Researcher: The target is a DUF971 domain-containing protein from the Terrabacteria group: MSPISEIVNPIGVELDETARVMRIRWDDGHLGEWRWTDLRRACPCALCAGEGNLPGVVTLETYLTPEQTTMERVKWIGRYALAPIWADGHDTGLFTYLRLREICQCAEHLPSTDDA

The starting binder is an antibody Fv: VH: QVQLLESGGKLVKPGGSLRLSCAASGFTFSKHYMIWIRQAPGKGLEWISYILKDNRYAIYADSLMGRFTISRDNAKNSLYLQMNSLRTEDTAVYYCARMNDVPVTPKGTIPIIDHWGQGTLVTVSS VL: DIVMTQSPLSLPVTPGEPASISCRSSQSVVDMNGNNMLEWYLQKPGQSPQLLIYLASNRASGVPDRFSGSGSGTDFTLKISRVEAEDAGVYYCMQSVQTPYTFGGGTKVEIK

Co-folded model of the target and the binder:
């Protein structure tokens, strides 16, 4: 089930170095947010996530260094994806904007941990 | 000096298969997205497919999906195109090309196609 | 698919005179950050294509300053201020904002 059935386009991307989040404003008015550490753990590349029968090297329990979780730059792939460029030099993970909307950590999409 | 050298183009019969290779040198191959583009004789350019830094992420032109497979071997600095079920309309010069990142803001880059190989001719004919 | 339409298809030019090539897209080629995802390539006779202009208006390394690109959105122009014999060939525009990446049909520049 997809809560987003319309074609939506990002219209702005911000890296907030103090909060260590990436934010995307979409053309439907939504403001999406992702913690850098969570994006690195969700990296879909073959090394981090695994490929075929080979397990990935990044799990929920894997210690990630500050360099591995500092997003220095972003590579823009047309209108459909971005690839973070991390301070450790890792840049092989491609996140589609559809995927990013699925894992958005904004108040509208993320179950609140503060409600606990 | 960036160099891309395609090989493997030859005459094949319709329904046949062929594997093209592209040898890369003069740059760190594993850090670049790679692309195949073709040009039928006397015609314009047609994008076939690109591949990111590993074999997990490849995107194809819809009309070629299922018949062509792009792959790379970063240890051998090589890009490949496996072509199956060849048709006469697949007759073309096949180019490999490199994408290279250009900065557009202090925090953002965009990959662009900045270097093409010499091409290798594939002829599909009875 | 985004259709790229170039004009003219053929452009005979006297050496030393200006040339202008138009490229129009069926949809905007602007990405989410306002970048025009539009490149120009030159294919000289018997050669593979070479990059001239990237992101609508930036000259690639080694490209003479007589080449300039302009435009935005759906309407783009490549200009050559004074054509030289070595500029002969087929010029292609390409969009890379979405797959499939698509090229214009080409403009053949001929030196008269």
């Amino acid at each position: 089930m997809s809560p987003i059935s319309e074609i939506v386009n990002p219209i702005g991307v911000e890296l907030d170095e103090t909060a260590r989040v990436m934010r995307i404003r979409w053309d439907d008015g939504h403001l999406g947010e992702w913690r850098w550490t969570d994006l690195r753990r969700a990296c879909p590349c073959a090394l981090c996530a695994g490929e075929g029968n080979l397990p990935g090297v990044v799990t929920l329990e894997t210690y990630l260094t500050p360099e591995q979780t500092t997003m220095e730059r972003v590579k823009w792939i047309g209108r459909y994806a971005l690839a973070p460029i991390w301070a450790d030099g890792h840049d092989t993970g491609l996140f589609t904007y559809l995927r990013l909307r699925e894992i958005c950590q904004c108040a509208e999409h993320l179950p609140s941990t503060d409600d606990a | 000096q960036v160099q891309l050298l395609e090989s493997g183009g030859k005459l094949v019969k319709p329904g046949g298969s062929l594997r093209l290779s592209c040898a890369a040198s003069g740059f760190t191959f594993s850090k670049h997205y790679m692309i195949w583009i073709r040009q039928a004789p006397g015609k314009g350019l047609e994008w076939i497919s690109y591949i990111l830094k590993d074999n997990r992420y490849a995107i194809y032109a819809d009309s070629l999906m299922g018949r062509f497979t792009i792959s790379r071997d970063n240890a051998k600095n090589s890009l490949y195109l496996q072509m199956n079920s060849l048709r006469t309309e697949d007759t073309a010069v096949y180019y490999c090309a490199r994408m290279n990142d250009v900065p557009v803001t202090p925090k953002g880059t965009i990959p662009i196609i900045d270097h093409w190989g010499q091409g290798t001719l594939v002829t599909v004919s009875s | 698919d985004i259709v790229m339409t170039q004009s003219p298809l053929s452009l005979p030019v006297t050496p030393g005179e200006p040339a202008s090539i138009s490229c129009r897209s069926s949809q905007s080629v602007v990405d989410m950050n306002g970048n025009n995802m539009l490149e120009w390539y030159l294919q000289k006779p018997g050669q593979s294509p070479q990059l001239l202009i990237y992101l609508a208006s930036n000259r690639a390394s080694g490209v003479p300053d007589r080449f300039s690109g302009s435009g935005s959105g759906t309407d783009f122009t490549l200009k050559i201020s004074r054509v030289e014999a070595e500029d002969a060939g087929v010029y292609y525009c390409m969009q890379s904002v979405q797959t499939p990446y698509t090229f214009g049909g080409g403009t053949k520049v001929e030196i008269k």

How does it sit?

Modeller: Every structure and binding effect here is predicted, not measured. Numbering is sequential along each chain; binder residues carry VH or VL, and unprefixed residues are the target's.

In CDR-H3, VH K107 and VH T109 pair backbone to backbone with the target strand carrying V74 and W76. Salt bridges join VH D101 to K75, VH K107 to E17 and, from CDR-H2, VH K53 to D91. CDR-L1 covers V13 and W76, and both it and CDR-L3 reach R79.

Researcher: What does VH G108->F + VH T109->V + VH P111->T + VL N33->F do? The glycine grazes V74 and W76, the threonine bonds to their backbone, the proline rests against K75 and I77, and the asparagine meets W76.

Modeller: This variant is expected to enhance affinity and becomes the current lead. VH F108 covers V13 and V74, while VL F33 covers V13 and W76. VH V109 keeps the backbone bonds and adds packing against R73, K75 and I85; VH T111 has no lasting contact. Burying more nonpolar surface probably helps, though no single replacement can be credited.

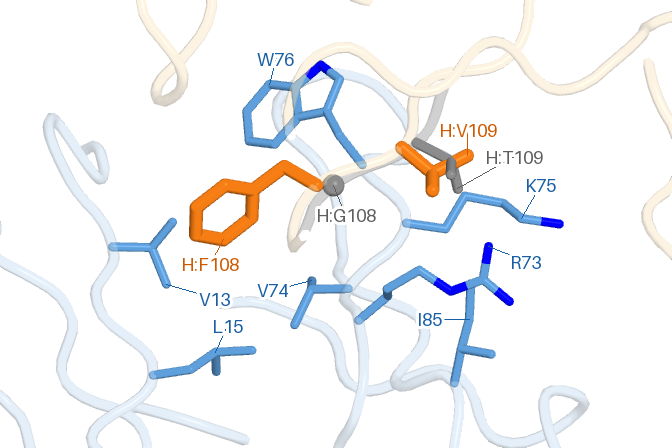
VH T109->V + VH G108->F near target V13, R73, V74 and I85, with old side chains gray, new ones orange and target residues blue. In every panel, a dashed line is a polar contact in that particular model; the text counts only contacts that most of the models share.

Researcher: And VH Y33->T + VL M32->H + VL F33->V + VL Q98->H? The CDR-H1 tyrosine touches K75 and I77, the methionine and phenylalanine share V13 and W76, and the glutamine hydrogen-bonds to R79.

Modeller: That is expected to be a much weaker binder. It cannot be placed reliably, so its contacts are unknown. Shrinking two aromatics and putting polar histidine on a hydrophobic patch may undo the packing.

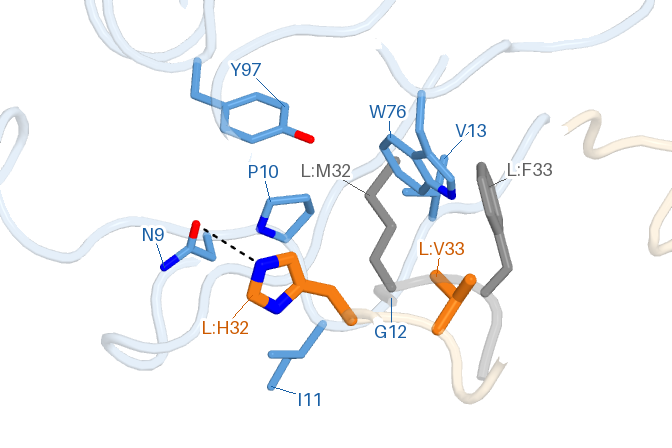
VL M32->H + VL F33->V near target P10, I11, V13 and W76.

Researcher: What about VH K107->Y + VH I110->L? The lysine lies along L15 and pairs with E17; the isoleucine leans on W76.

Modeller: The pair is computed to be strongly unfavorable, with no dependable binding geometry. Tyrosine cannot supply the salt bridge, and leucine's different branching might fit W76 less well.

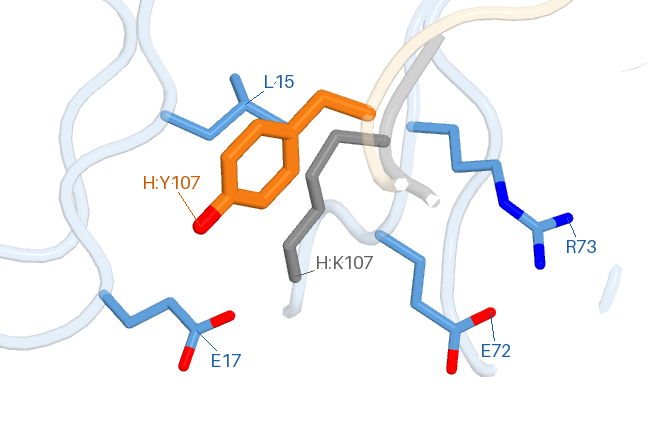
VH K107->Y beside target L15 and E17.

Researcher: Consider VH Y50->I + VH L52->K + VH D101->L + VL F33->Y. In order, the existing residues touch I77, L94, K75, and V13 with W76.

Modeller: These replacements are expected to reduce affinity sharply. The pose is uncertain, but removing K75's acidic partner and bringing a charge toward nonpolar L94 are plausible costs.

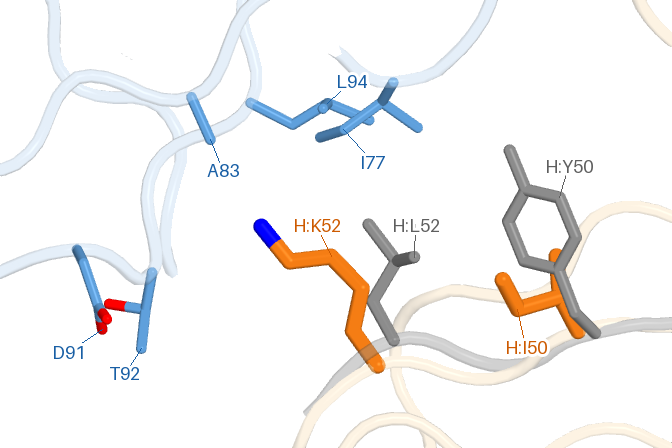
VH L52->K + VH Y50->I, overlaid on the earlier pose near target I77 and L94.

Researcher: How does VH Y57->D + VH D101->A fare? That CDR-H2 tyrosine rests on L94, and the aspartate pairs with K75.

Modeller: A far weaker binder is expected, and its placement is unresolved. Alanine cannot balance K75's charge, and aspartate probably suits a leucine neighbor poorly.

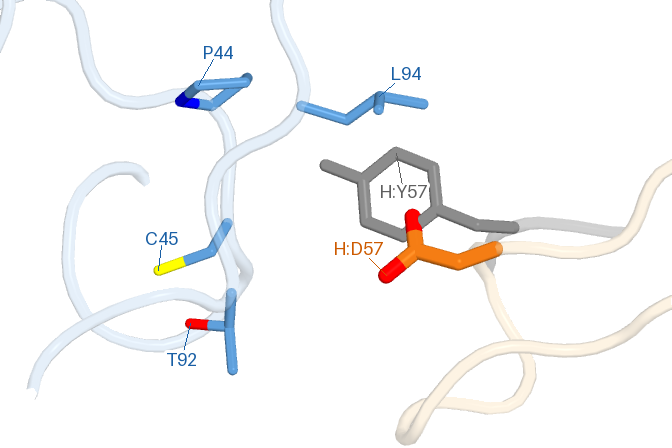
VH Y57->D, overlaid on the earlier pose near target T92 and L94.

Researcher: Take VH Y33->L + VL M32->W + VL V97->E + VL Q98->W. The tyrosine meets K75 and I77, the methionine spans P10, I11, V13 and W76, and both CDR-L3 residues hold R79.

Modeller: This set is computed to be highly unfavorable, with no trustworthy contacts to read. The bulky tryptophans may crowd the interface, outweighing any attraction between glutamate and R79.

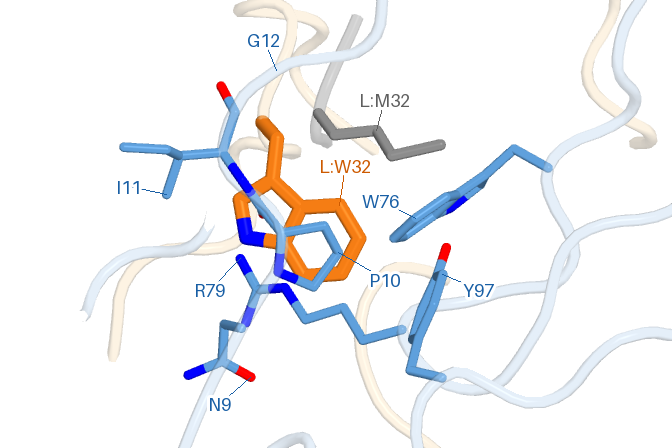
VL M32->W, overlaid on the earlier pose near target P10, I11 and W76.

Researcher: What happens with VH Y33->F + VH L52->F + VH K53->N + VH V109->K? The tyrosine touches K75 and I77, the leucine L94, the lysine D91, and the valine R73, K75 and I85.

Modeller: It is expected to reduce affinity, so the current lead stands. No clear pose emerges. The new lysine might be repelled by R73 and K75, while asparagine gives up the salt bridge to D91.

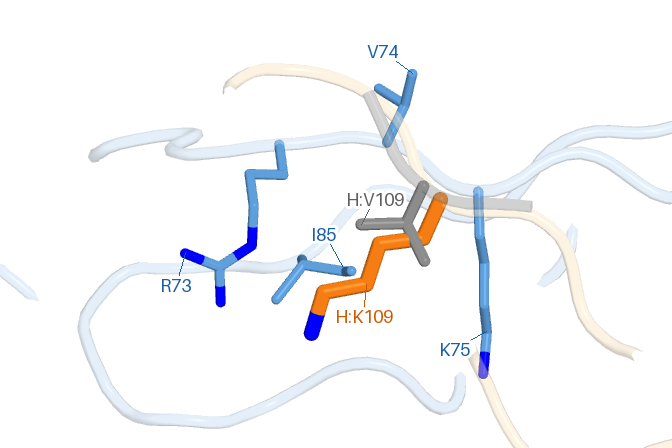
VH V109->K among target R73, K75 and I85.

Researcher: And VH Y50->L + VH L52->N + VH R56->F + VH D101->Q? These positions contact, respectively, I77, L94, A46 with E51, and K75.

Modeller: Together they are computed to be very unfavorable, and the docking is ambiguous. Glutamine lacks the charge that complements K75, and the CDR-H2 replacements may loosen packing on I77 and L94.

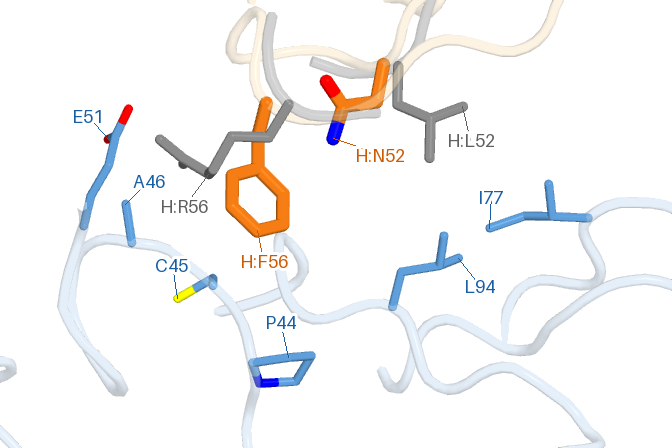
VH R56->F + VH L52->N, overlaid on the earlier pose near target A46, E51 and L94.

Researcher: What of VH Y57->R + VH F108->K + VH V109->N + VL V29->I? The tyrosine touches L94, the phenylalanine V13 and V74, and VH V109 touches R73, K75 and I85; VL V29 only brushes R79.

Modeller: This variant is expected to be a much weaker binder. Its contacts cannot be assigned, but putting charged or polar groups at three packing positions probably makes them costly to bury.

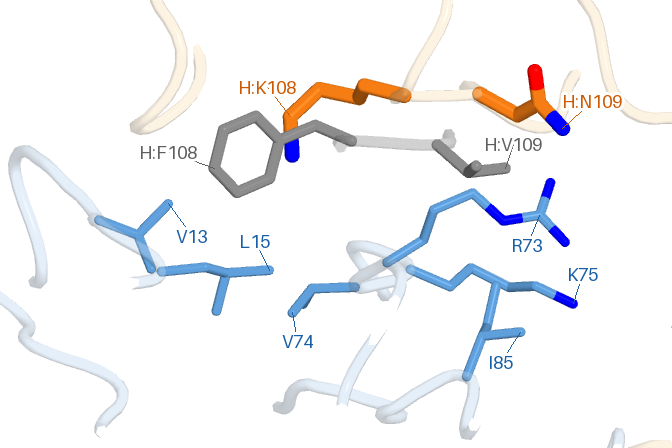
VH V109->N + VH F108->K, overlaid on the earlier pose near target V13, V74 and I85.

Researcher: How about VL D31->N + VL M32->L? Both CDR-L1 residues touch W76, and the methionine also reaches P10, I11 and V13.

Modeller: The pair is expected to enhance affinity greatly, making this the current lead. VL N31 stays on W76, and VL L32 keeps methionine's partners while adding G12. Elsewhere, VH Y33 gains a hydrogen bond to K75 and VH Y50 one to Y80; VL V97 gains W76 but loses its backbone bond to R79. Leucine may fit the patch more snugly, and a neutral amide may be easier to bury than aspartate, but their effects cannot be separated.

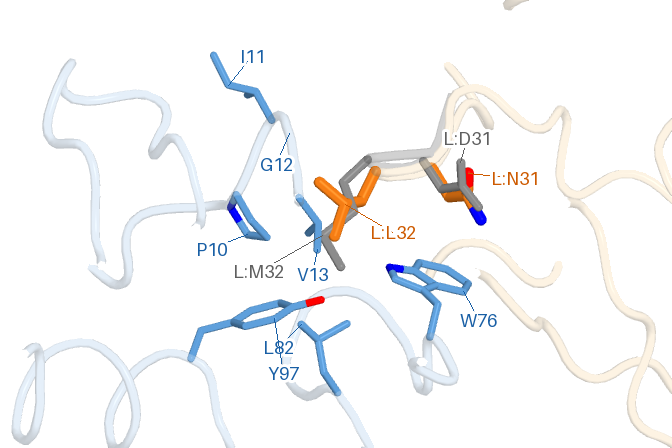
VL M32->L + VL D31->N near target P10, G12, V13 and W76.

Researcher: What does VH K107->V + VH V109->I do? Both bond to the target's backbone; the lysine also meets L15 and E17, and the valine R73, K75 and I85.

Modeller: It is computed to be unfavorable. The backbone bonds survive and VH I109 keeps valine's contacts, but VH V107 loses L15 and the E17 salt bridge, which is the likeliest cost. K75 also loses its hydrogen bond with VH Y33 and its packing with VH D101.

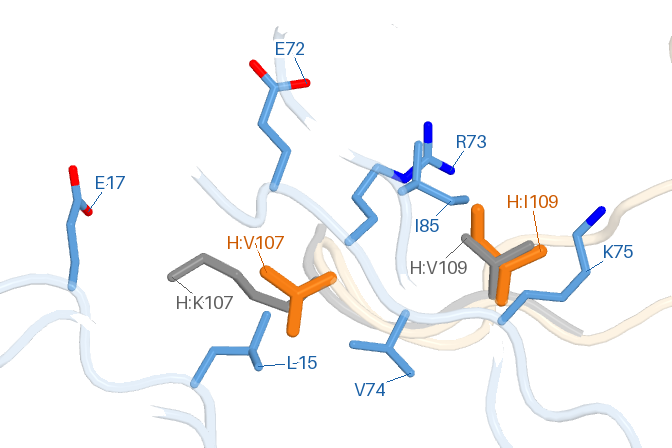
VH V109->I + VH K107->V near target L15, E17, K75 and I85.

Researcher: And VH R56->V + VH I110->Y? The arginine now hydrogen-bonds to P44's backbone and lies against C45, A46 and E51; the isoleucine touches W76.

Modeller: That is expected to reduce affinity substantially, leaving no credible pose. Valine cannot reproduce arginine's reach or side-chain hydrogen bond, and tyrosine may be too large beside W76.

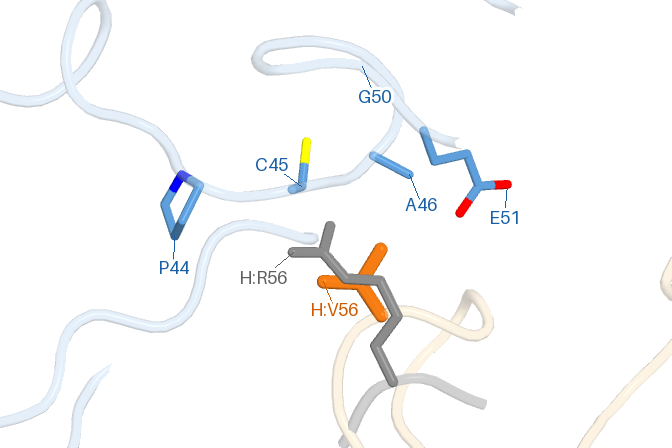
VH R56->V near target P44, C45, A46 and E51.

Researcher: Consider VH Y57->L + VH D101->N, where the tyrosine covers L94 and the aspartate pairs with K75.

Modeller: A far weaker binder is expected, with its orientation unsettled. Even the similarly shaped asparagine lacks aspartate's charge. Every variant removing that charge fares poorly, suggesting it matters, although each carries other replacements too.

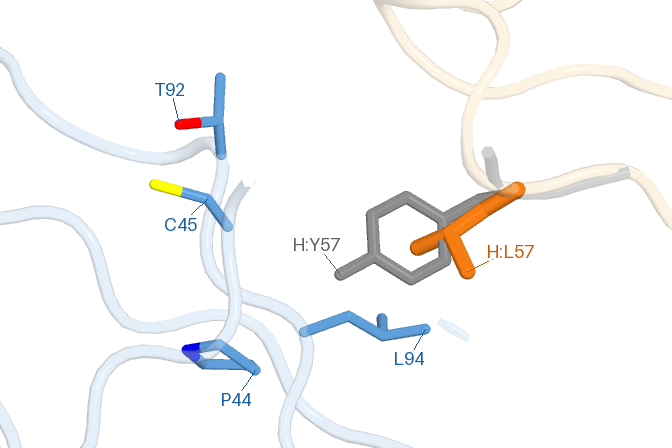
VH Y57->L, overlaid on the earlier pose near target T92 and L94.

Researcher: What about VH P103->E + VH V104->T? Neither CDR-H3 residue touches the target consistently.

Modeller: This variant is computed to be favorable and becomes the current lead. VH E103 lies against R73 and forms a salt bridge with it, while VH T104 still has no regular partner. VL F33 also gains V74 and K75. The new charge pair is the likely benefit, though it is not isolated.

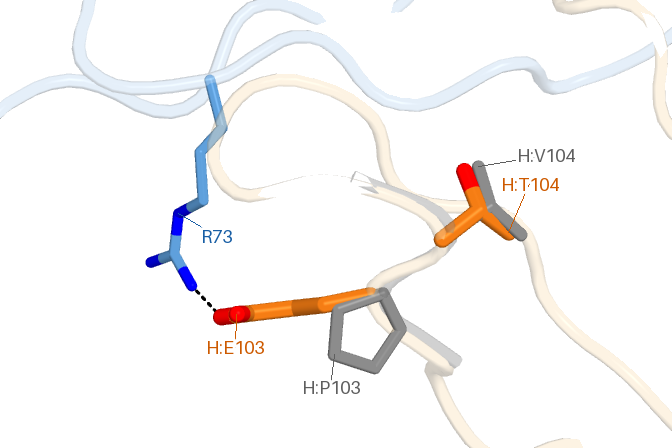
VH P103->E + VH V104->T with target R73.

Researcher: Which design is best overall?

Modeller: That one, which is expected to be a much stronger binder than the start and has a confidently modelled interface. It carries VH P103->E + VH V104->T + VH G108->F + VH T109->V + VH P111->T + VL D31->N + VL M32->L + VL N33->F.

Its sequence is: VH: QVQLLESGGKLVKPGGSLRLSCAASGFTFSKHYMIWIRQAPGKGLEWISYILKDNRYAIYADSLMGRFTISRDNAKNSLYLQMNSLRTEDTAVYYCARMNDVETTPKFVITIIDHWGQGTLVTVSS VL: DIVMTQSPLSLPVTPGEPASISCRSSQSVVNLFGNNMLEWYLQKPGQSPQLLIYLASNRASGVPDRFSGSGSGTDFTLKISRVEAEDAGVYYCMQSVQTPYTFGGGTKVEIK

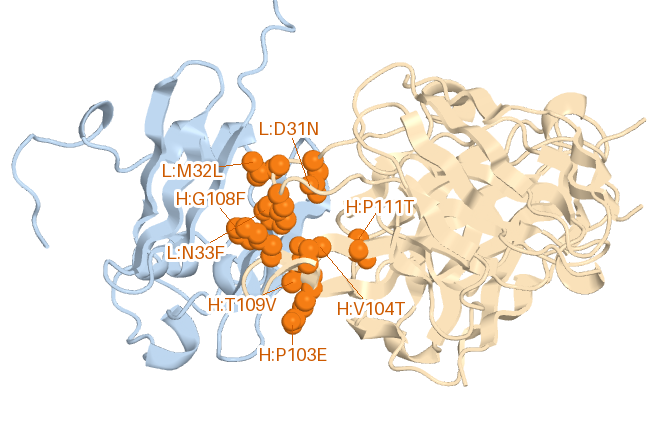
The whole final complex, with the target pale blue, the binder pale orange and side chains that differ from the start as orange spheres.

Researcher: What does this target want from a binder?

Modeller: The predictions favor CDR-H3 backbone pairing with V74 and W76, surrounded by nonpolar side chains: VH F108, VH V109, VH I110, VL L32 and VL F33, which together cover V13, W76 and their neighbors. Around that core they favor complementary charges, with acids at VH 101 and VH 103 for K75 and R73, and lysines at VH 107 and VH 53 for E17 and D91. They also favor keeping VH Y33 on K75 and I77, VH L52 and VH Y57 on L94, and VL Q98 on R79.

Because replacements come in groups, individual preferences remain inferences. Still, the predictions point away from removing salt bridges, putting charges on hydrophobic patches, and greatly enlarging or shrinking side chains that already fit.